# Interface substitutions in an Fv directed at a helix-turn-helix regulator

The starting design is an antibody Fv modelled against a largely helical face of a helix-turn-helix transcriptional regulator from Staphylococcaceae.

Target: MFKLSNFKYNLRKARKSRKMTQVQLAEKIGASSQVISNLERGYTNPRGQDIERIAHALNYPVNSLISSDIKLDFEPIIFSDKAAFDSLPKSEQKRIYETLQEQADFLVQRAVKNNQPK

Starting design: VH: EVQLVESGGGLVQPGGSLRLSCAASGFTFSDYNMNWVRQAPGKGLEWVGSILLEFNDYTTHYAESVKGRFTISRDDSKNSLYLQMNSLKTEDTAVYYCARENRDYNEDGYVYLYLDPWGQGTTVTVSS VL: DIVMTQTPLSLSVTPGQPASISCKSSQSVVDDEGDTYLNWVLQKPGQSPQRLIYEGKRRASGVPDRFSGSGSGTDFTLKISRVEAEDVGVYYCMQLLRLATFGQGTKLEIK

Numbering is sequential along each chain. Binder residues carry the prefix VH or VL, and unprefixed residues belong to the target. In CDR-H2, VH Leu52, VH Leu53 and VH Phe55 cover a surface that includes Ile29, Gln34, Val35, Asn38 and Tyr43. CDR-H3 reaches Val23, Ser33 and Arg41, while the VL loops meet Arg12, Lys16, Arg41 and Tyr43.

All structures and binding outcomes are computed predictions, not measurements. Each round modifies the best design so far, called the template, and is compared with it.

## CDR-H2 and the surrounding contacts

Round 1 applies VH D57Y, which is predicted to benefit binding. The aspartate only packs against Arg47, whereas the tyrosine lies against both Arg47 and Asp50 and hydrogen-bonds to the latter. A neutral ring with a hydroxyl probably suits this pair of opposite charges better than a carboxylate does. The substitution enters the template.

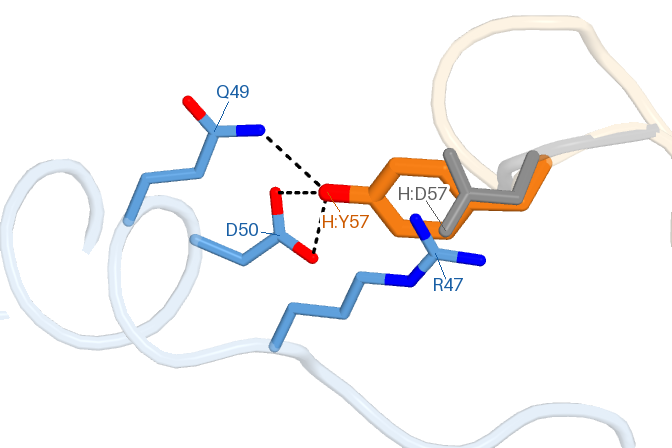
VH D57Y is shown with the old side chain in gray, the new one in orange, and target Arg47, Gln49 and Asp50 in blue. Only one of the repeated predictions is pictured each time, with dashes for its possible hydrogen bonds; a bond that most other predictions lack is treated as absent in the text.

When VH L53T is made in round 2, predicted binding drops sharply. The leucine rests on Gln34 and Val35, and the variant cannot be placed reliably on the target. Threonine may be too short and polar to cover this stretch of helix, and the leucine stays.

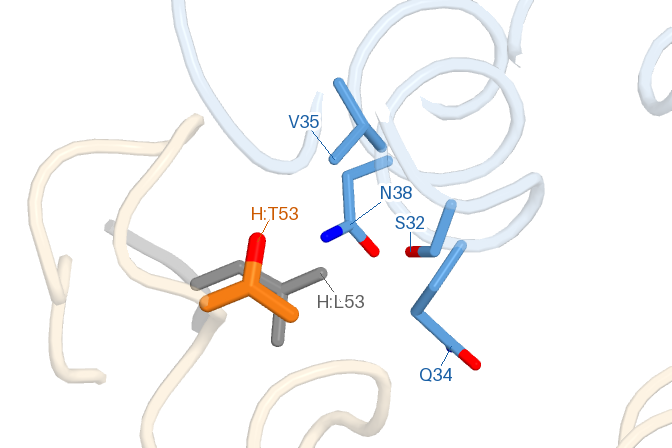
VH L53T is shown with target Ser32, Gln34, Val35 and Asn38.

Round 3 examines VH N33Y/VL Y37D, and modelled binding is greatly diminished. In CDR-H1, VH Asn33 hydrogen-bonds to Asn38 and, through its backbone, to Gln34; in CDR-L1, VL Tyr37 only grazes Arg41. The variant has no dependable pose and is set aside. A bulky ring may crowd the asparagine's site, although neither change is isolated.

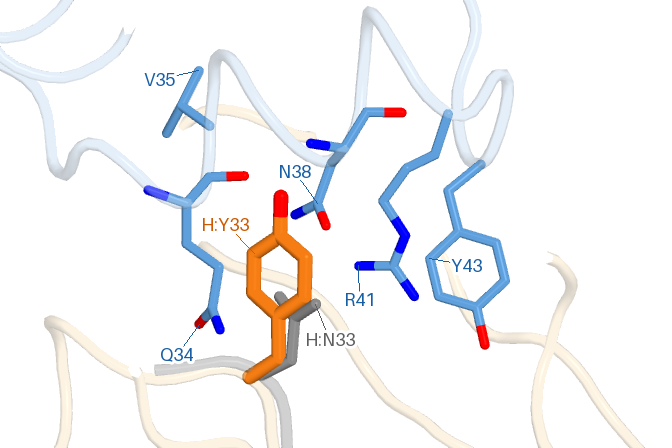
VH N33Y is overlaid on the template's pose, with target Gln34, Val35, Asn38, Arg41 and Tyr43.

In round 4, VH L52M/L53D is predicted to be highly detrimental. VH Leu52 packs against Asn38, Tyr43 and Thr44, and its neighbour covers Gln34 and Val35. Placing a charge against valine is a plausible cost, but the variant's position is uncertain and the methionine may contribute. Both leucines remain.

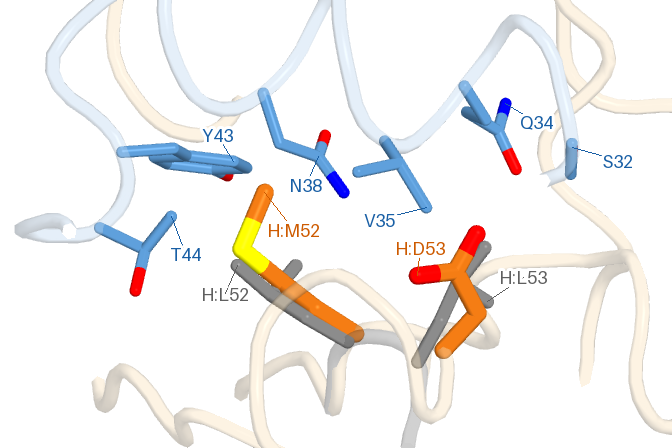
VH L52M/L53D is overlaid on the template's pose, with target Ser32, Gln34, Val35, Asn38, Tyr43 and Thr44.

With VH L53N/L113K in round 5, computed binding falls steeply. Asparagine replaces the nonpolar cover on Val35, and lysine puts a positive charge where VH Leu113 of CDR-H3 meets Arg41. Either could be unfavorable, and no trustworthy complex emerges to distinguish them. The template is unchanged.

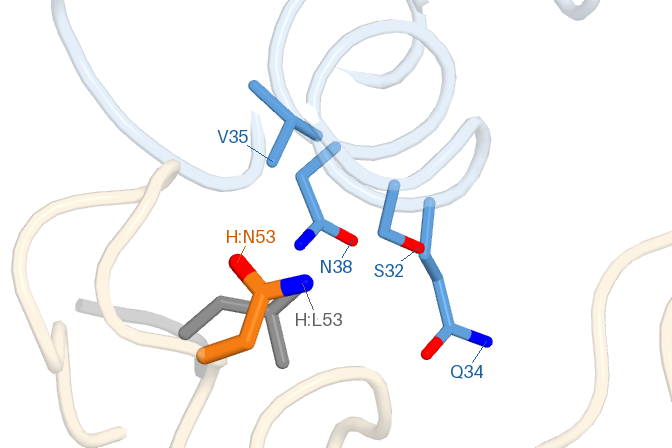
VH L53N is overlaid on the template's pose, with target Ser32, Gln34, Val35 and Asn38.

## The loops around Arg41 and Arg12

Round 6 examines VL Y37E/L96D, and predicted binding is enhanced. Previously the tyrosine skimmed Arg41 and the CDR-L3 leucine bonded to it through the backbone. Both new carboxylates form salt bridges with Arg41, and VL Asp96 makes a backbone hydrogen bond to Tyr43. CDR-H3 also adjusts: VH Tyr110 settles against Gln22, while VH Glu101 loses its own bridge to Arg41. Charge pairing likely explains the gain, and the two substitutions are carried forward together.

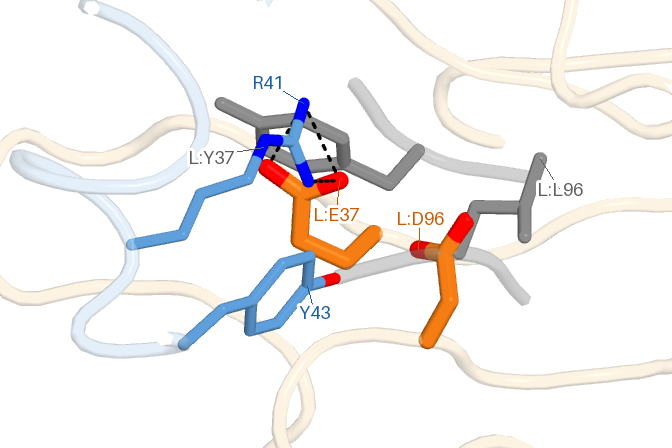
VL Y37E/L96D is shown with target Arg41 and Tyr43.

Applied in round 7, VH Y110N is predicted to be roughly neutral. The tyrosine's packing on Gln22 disappears, and the asparagine finds no stable partner. Hydrogen bonds gained from VH Asn56 to Thr44 and from VH Tyr105 to Ser33 may offset this and nearby losses. The substitution is not adopted.

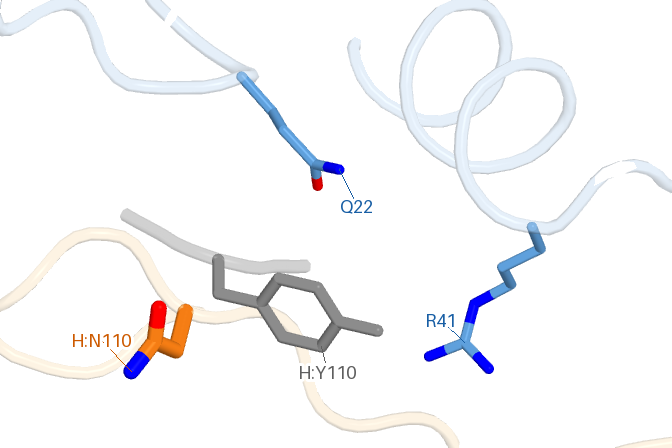
VH Y110N is shown with target Gln22 and Arg41.

When VL L97W is made in round 8, modelled binding stays about level. The leucine only brushes Arg41 and Tyr43, and the tryptophan only brushes Tyr43. The added bulk appears to find little to pack against, and the template keeps leucine.

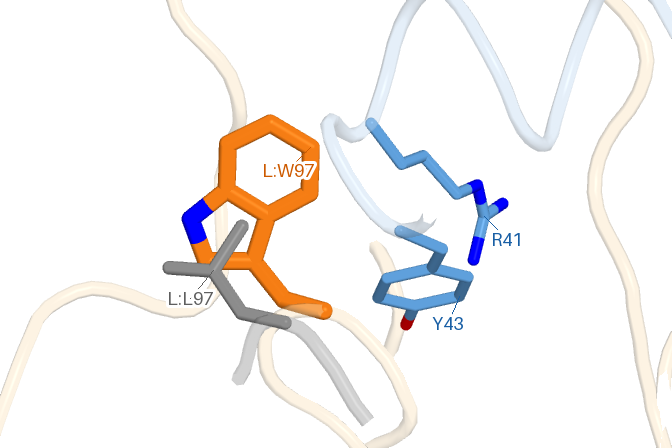
VL L97W is shown with target Arg41 and Tyr43.

Round 9 examines VL D31L, and computed binding is essentially unaffected. A salt bridge from CDR-L1 to Arg12 gives way to a marginal contact. The adjacent acids, VL Asp32 and VL Glu33, may make this charge dispensable. The aspartate is retained.

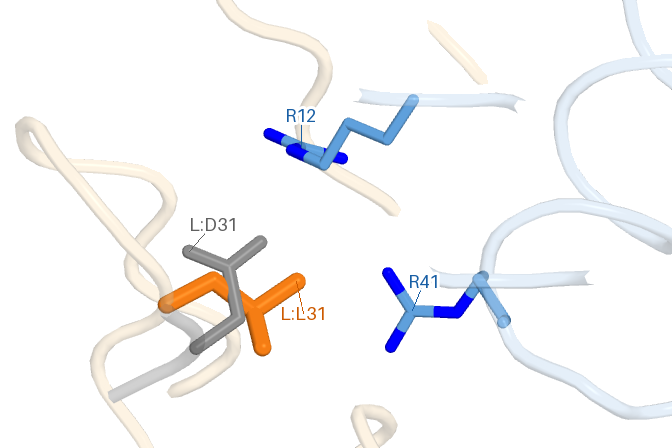
VL D31L is shown with target Arg12 and Arg41, the old binder overlaid on the new pose.

## CDR-H2 and CDR-H3 from Ser32 to Asp50

In round 10, VH Y57P/VL L97F is predicted to be strongly detrimental. The variant lacks the tyrosine that engages Arg47 and Asp50, and it adopts no reliable pose. Because the peripheral VL site tolerates tryptophan, proline is the likelier cause, perhaps by distorting the CDR-H2 backbone. Neither change is kept.

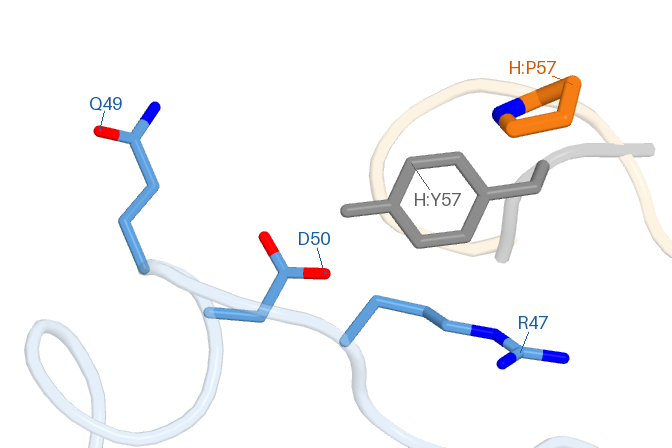
VH Y57P is shown with target Arg47, Gln49 and Asp50.

With VH L53T/VH R103S/VL L97I in round 11, predicted binding goes down. VH Thr53 scarcely reaches Val35, VH Ser103 loses the arginine's hydrogen bond to Ser32, and VL Ile97 remains marginal. The lost leucine packing agrees with round 2, although the penalty is smaller here and cannot be assigned to one substitution. The template stands.

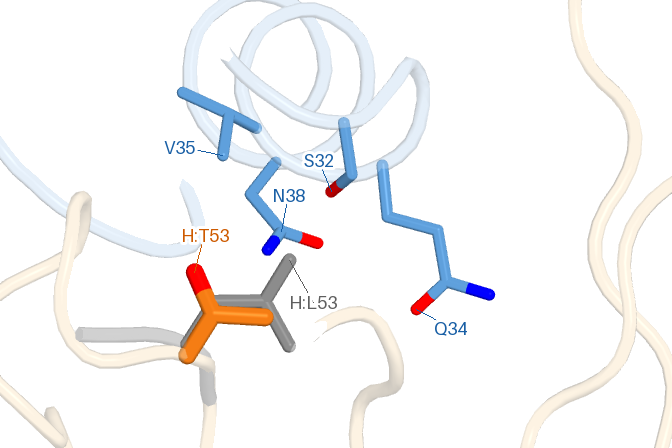
VH L53T is shown with target Ser32, Gln34, Val35 and Asn38.

Round 12 examines VH L113D, and modelled binding is little affected. Packing against Gln34 and Arg41 is lost, and the aspartate grazes Tyr43 without pairing with Arg41. The contacts do not explain why this costs so little. The leucine remains.

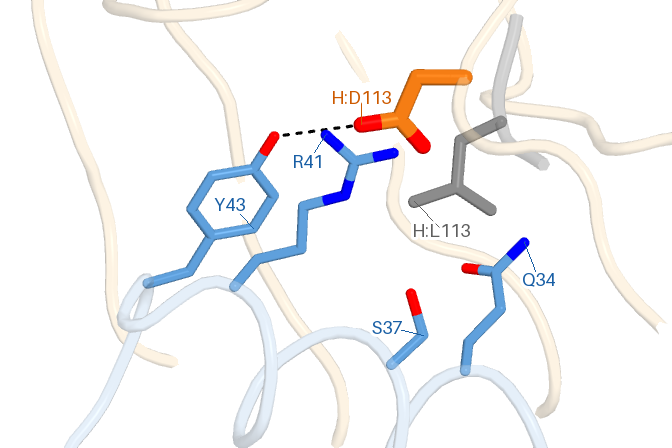
VH L113D is shown with target Gln34, Ser37, Arg41 and Tyr43.

Applied in round 13, VH Y57D/R103F is predicted to be detrimental. VH Asp57 forms a salt bridge with Arg47 but gives up Asp50, while VH Phe103 trades the hydrogen bond to Ser32 for packing on Gln34. The result fits the preference for tyrosine over aspartate in round 1, though losing the arginine may also matter. The pair is discarded.

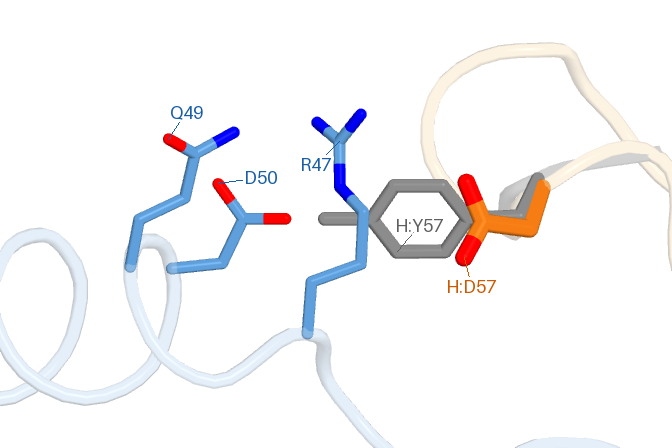
VH Y57D is shown with target Arg47, Gln49 and Asp50.

When VH Y57N/L113Y is made in round 14, computed binding holds about steady. VH Asn57 keeps contact with Arg47 but not Asp50. VH Tyr113 lies against Ser37 and Arg41 instead of Gln34 and Arg41, and VH Glu101 regains its bridge to Arg41. Gains and losses may cancel, or both changes may be mild. Neither is adopted.

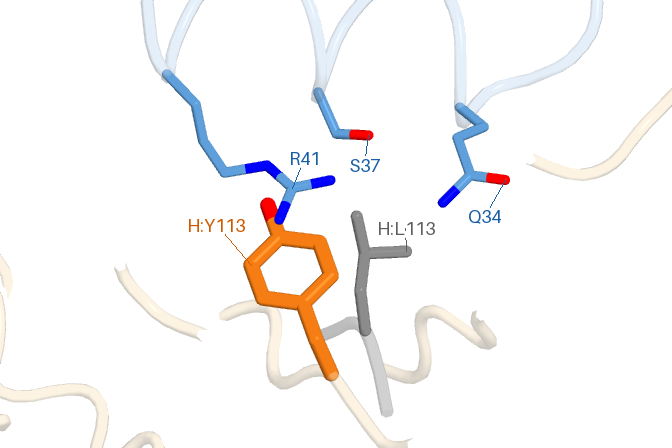
VH L113Y is shown with target Gln34, Ser37 and Arg41.

## The CDR-H3 tip near Gln22

Round 15 examines VH Y110N/VH Y112T/VL L97Y, and predicted binding is enhanced. VH Asn110 preserves the packing on Gln22 and adds a hydrogen bond to Arg15, while the other two positions touch the target only lightly, before and after. New backbone hydrogen bonds link VH Asp108 to Lys16 and VH Gly109 to Gln22. Since VH Y110N alone is neutral, the accompanying changes may help the loop seat differently. All three enter the template.

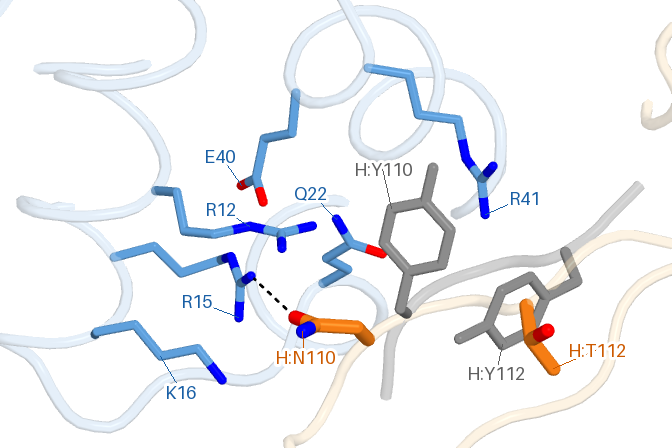
VH Y110N/Y112T is shown with target Arg12, Arg15, Lys16, Gln22, Glu40 and Arg41.

## Contacts around Asn38 and Tyr43

In round 16, VH N33T/VH R103T/VL L99V is predicted to be severely detrimental. VH Thr33 still hydrogen-bonds to Gln34 and Asn38, but VH Thr103 lacks the arginine's bond to Ser33, and VL Val99 keeps its backbone bond to Tyr43 without the leucine's packing. VL Asp96 also loses a hydrogen bond to Tyr43. Shorter side chains may loosen several parts of the interface at once, though their shares are unresolved. None is kept.

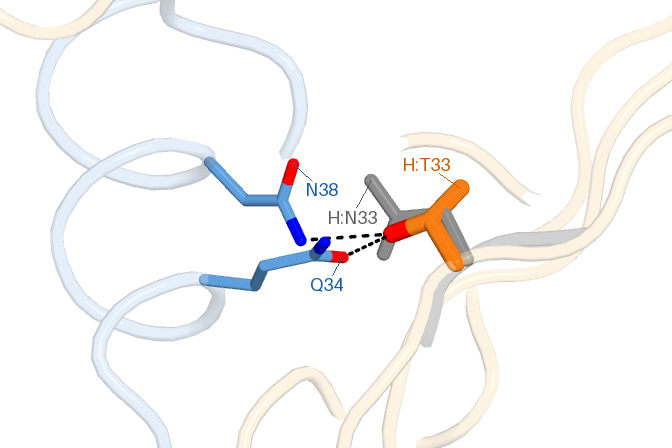
VH N33T is shown with target Gln34 and Asn38.

With VH L52I/VH L113Y/VL D32E in round 17, modelled binding declines. VH Ile52 retains the leucine's partners, VH Tyr113 again exchanges Gln34 for Ser37, and VL Glu32 touches Arg12 without the aspartate's salt bridge. The backbone bonds gained in round 15 also disappear. These polar losses may account for the decline, and the template is retained.

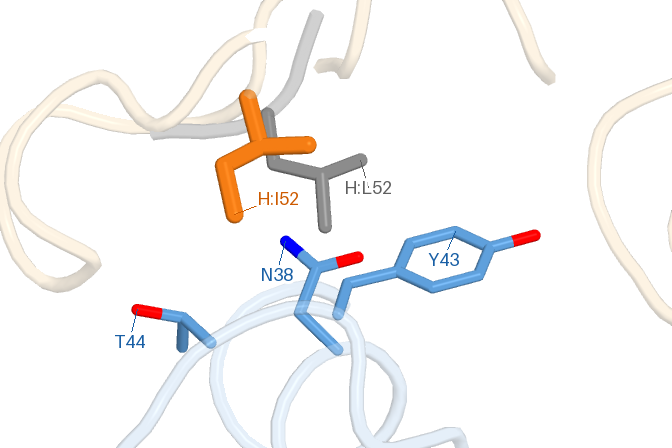
VH L52I is shown with target Asn38, Tyr43 and Thr44.

## The whole interface

The best design is that of round 15, which carries VH D57Y/Y110N/Y112T and VL Y37E/L96D/L97Y. It is predicted to bind far better than the starting design, and its interface is modelled with confidence.

Final design: VH: EVQLVESGGGLVQPGGSLRLSCAASGFTFSDYNMNWVRQAPGKGLEWVGSILLEFNYYTTHYAESVKGRFTISRDDSKNSLYLQMNSLKTEDTAVYYCARENRDYNEDGNVTLYLDPWGQGTTVTVSS VL: DIVMTQTPLSLSVTPGQPASISCKSSQSVVDDEGDTELNWVLQKPGQSPQRLIYEGKRRASGVPDRFSGSGSGTDFTLKISRVEAEDVGVYYCMQDYRLATFGQGTKLEIK

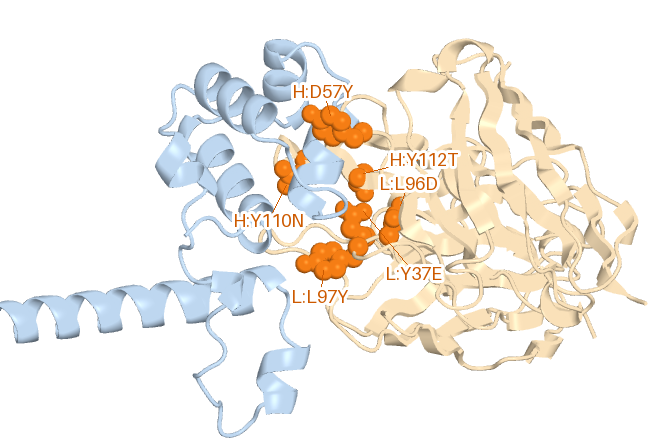
The final complex is shown with the target in pale blue, the binder in pale orange, and side chains that differ from the start as orange spheres.

The predictions favor nonpolar cover over Gln34 and Val35, particularly from VH Leu53, flanked by VH Leu52 and the unvaried VH Phe55. Beside Arg47 and Asp50, they prefer tyrosine to aspartate at VH 57. Near Arg41 they favor acids at VL 37 and VL 96 together; in the final model, VL Glu37 holds the salt bridge while VL Asp96 hydrogen-bonds to Arg41 and Tyr43. VH Asn110 is favored in combination with VH Thr112 and VL Tyr97, with the CDR-H3 tip bonding to Arg15, Lys16 and Gln22.

Grouped substitutions suggest keeping the hydrogen bonds of VH Asn33 and VH Arg103, the packing of VL Leu99 on Tyr43, and the salt bridge from VL Asp32 to Arg12. The single changes at VL 31, VL 97 and VH 113 make little predicted difference. The predictions weigh most consistently against small polar or acidic residues at VH 53 and, on less direct evidence, against proline at VH 57 and a bulky ring at VH 33.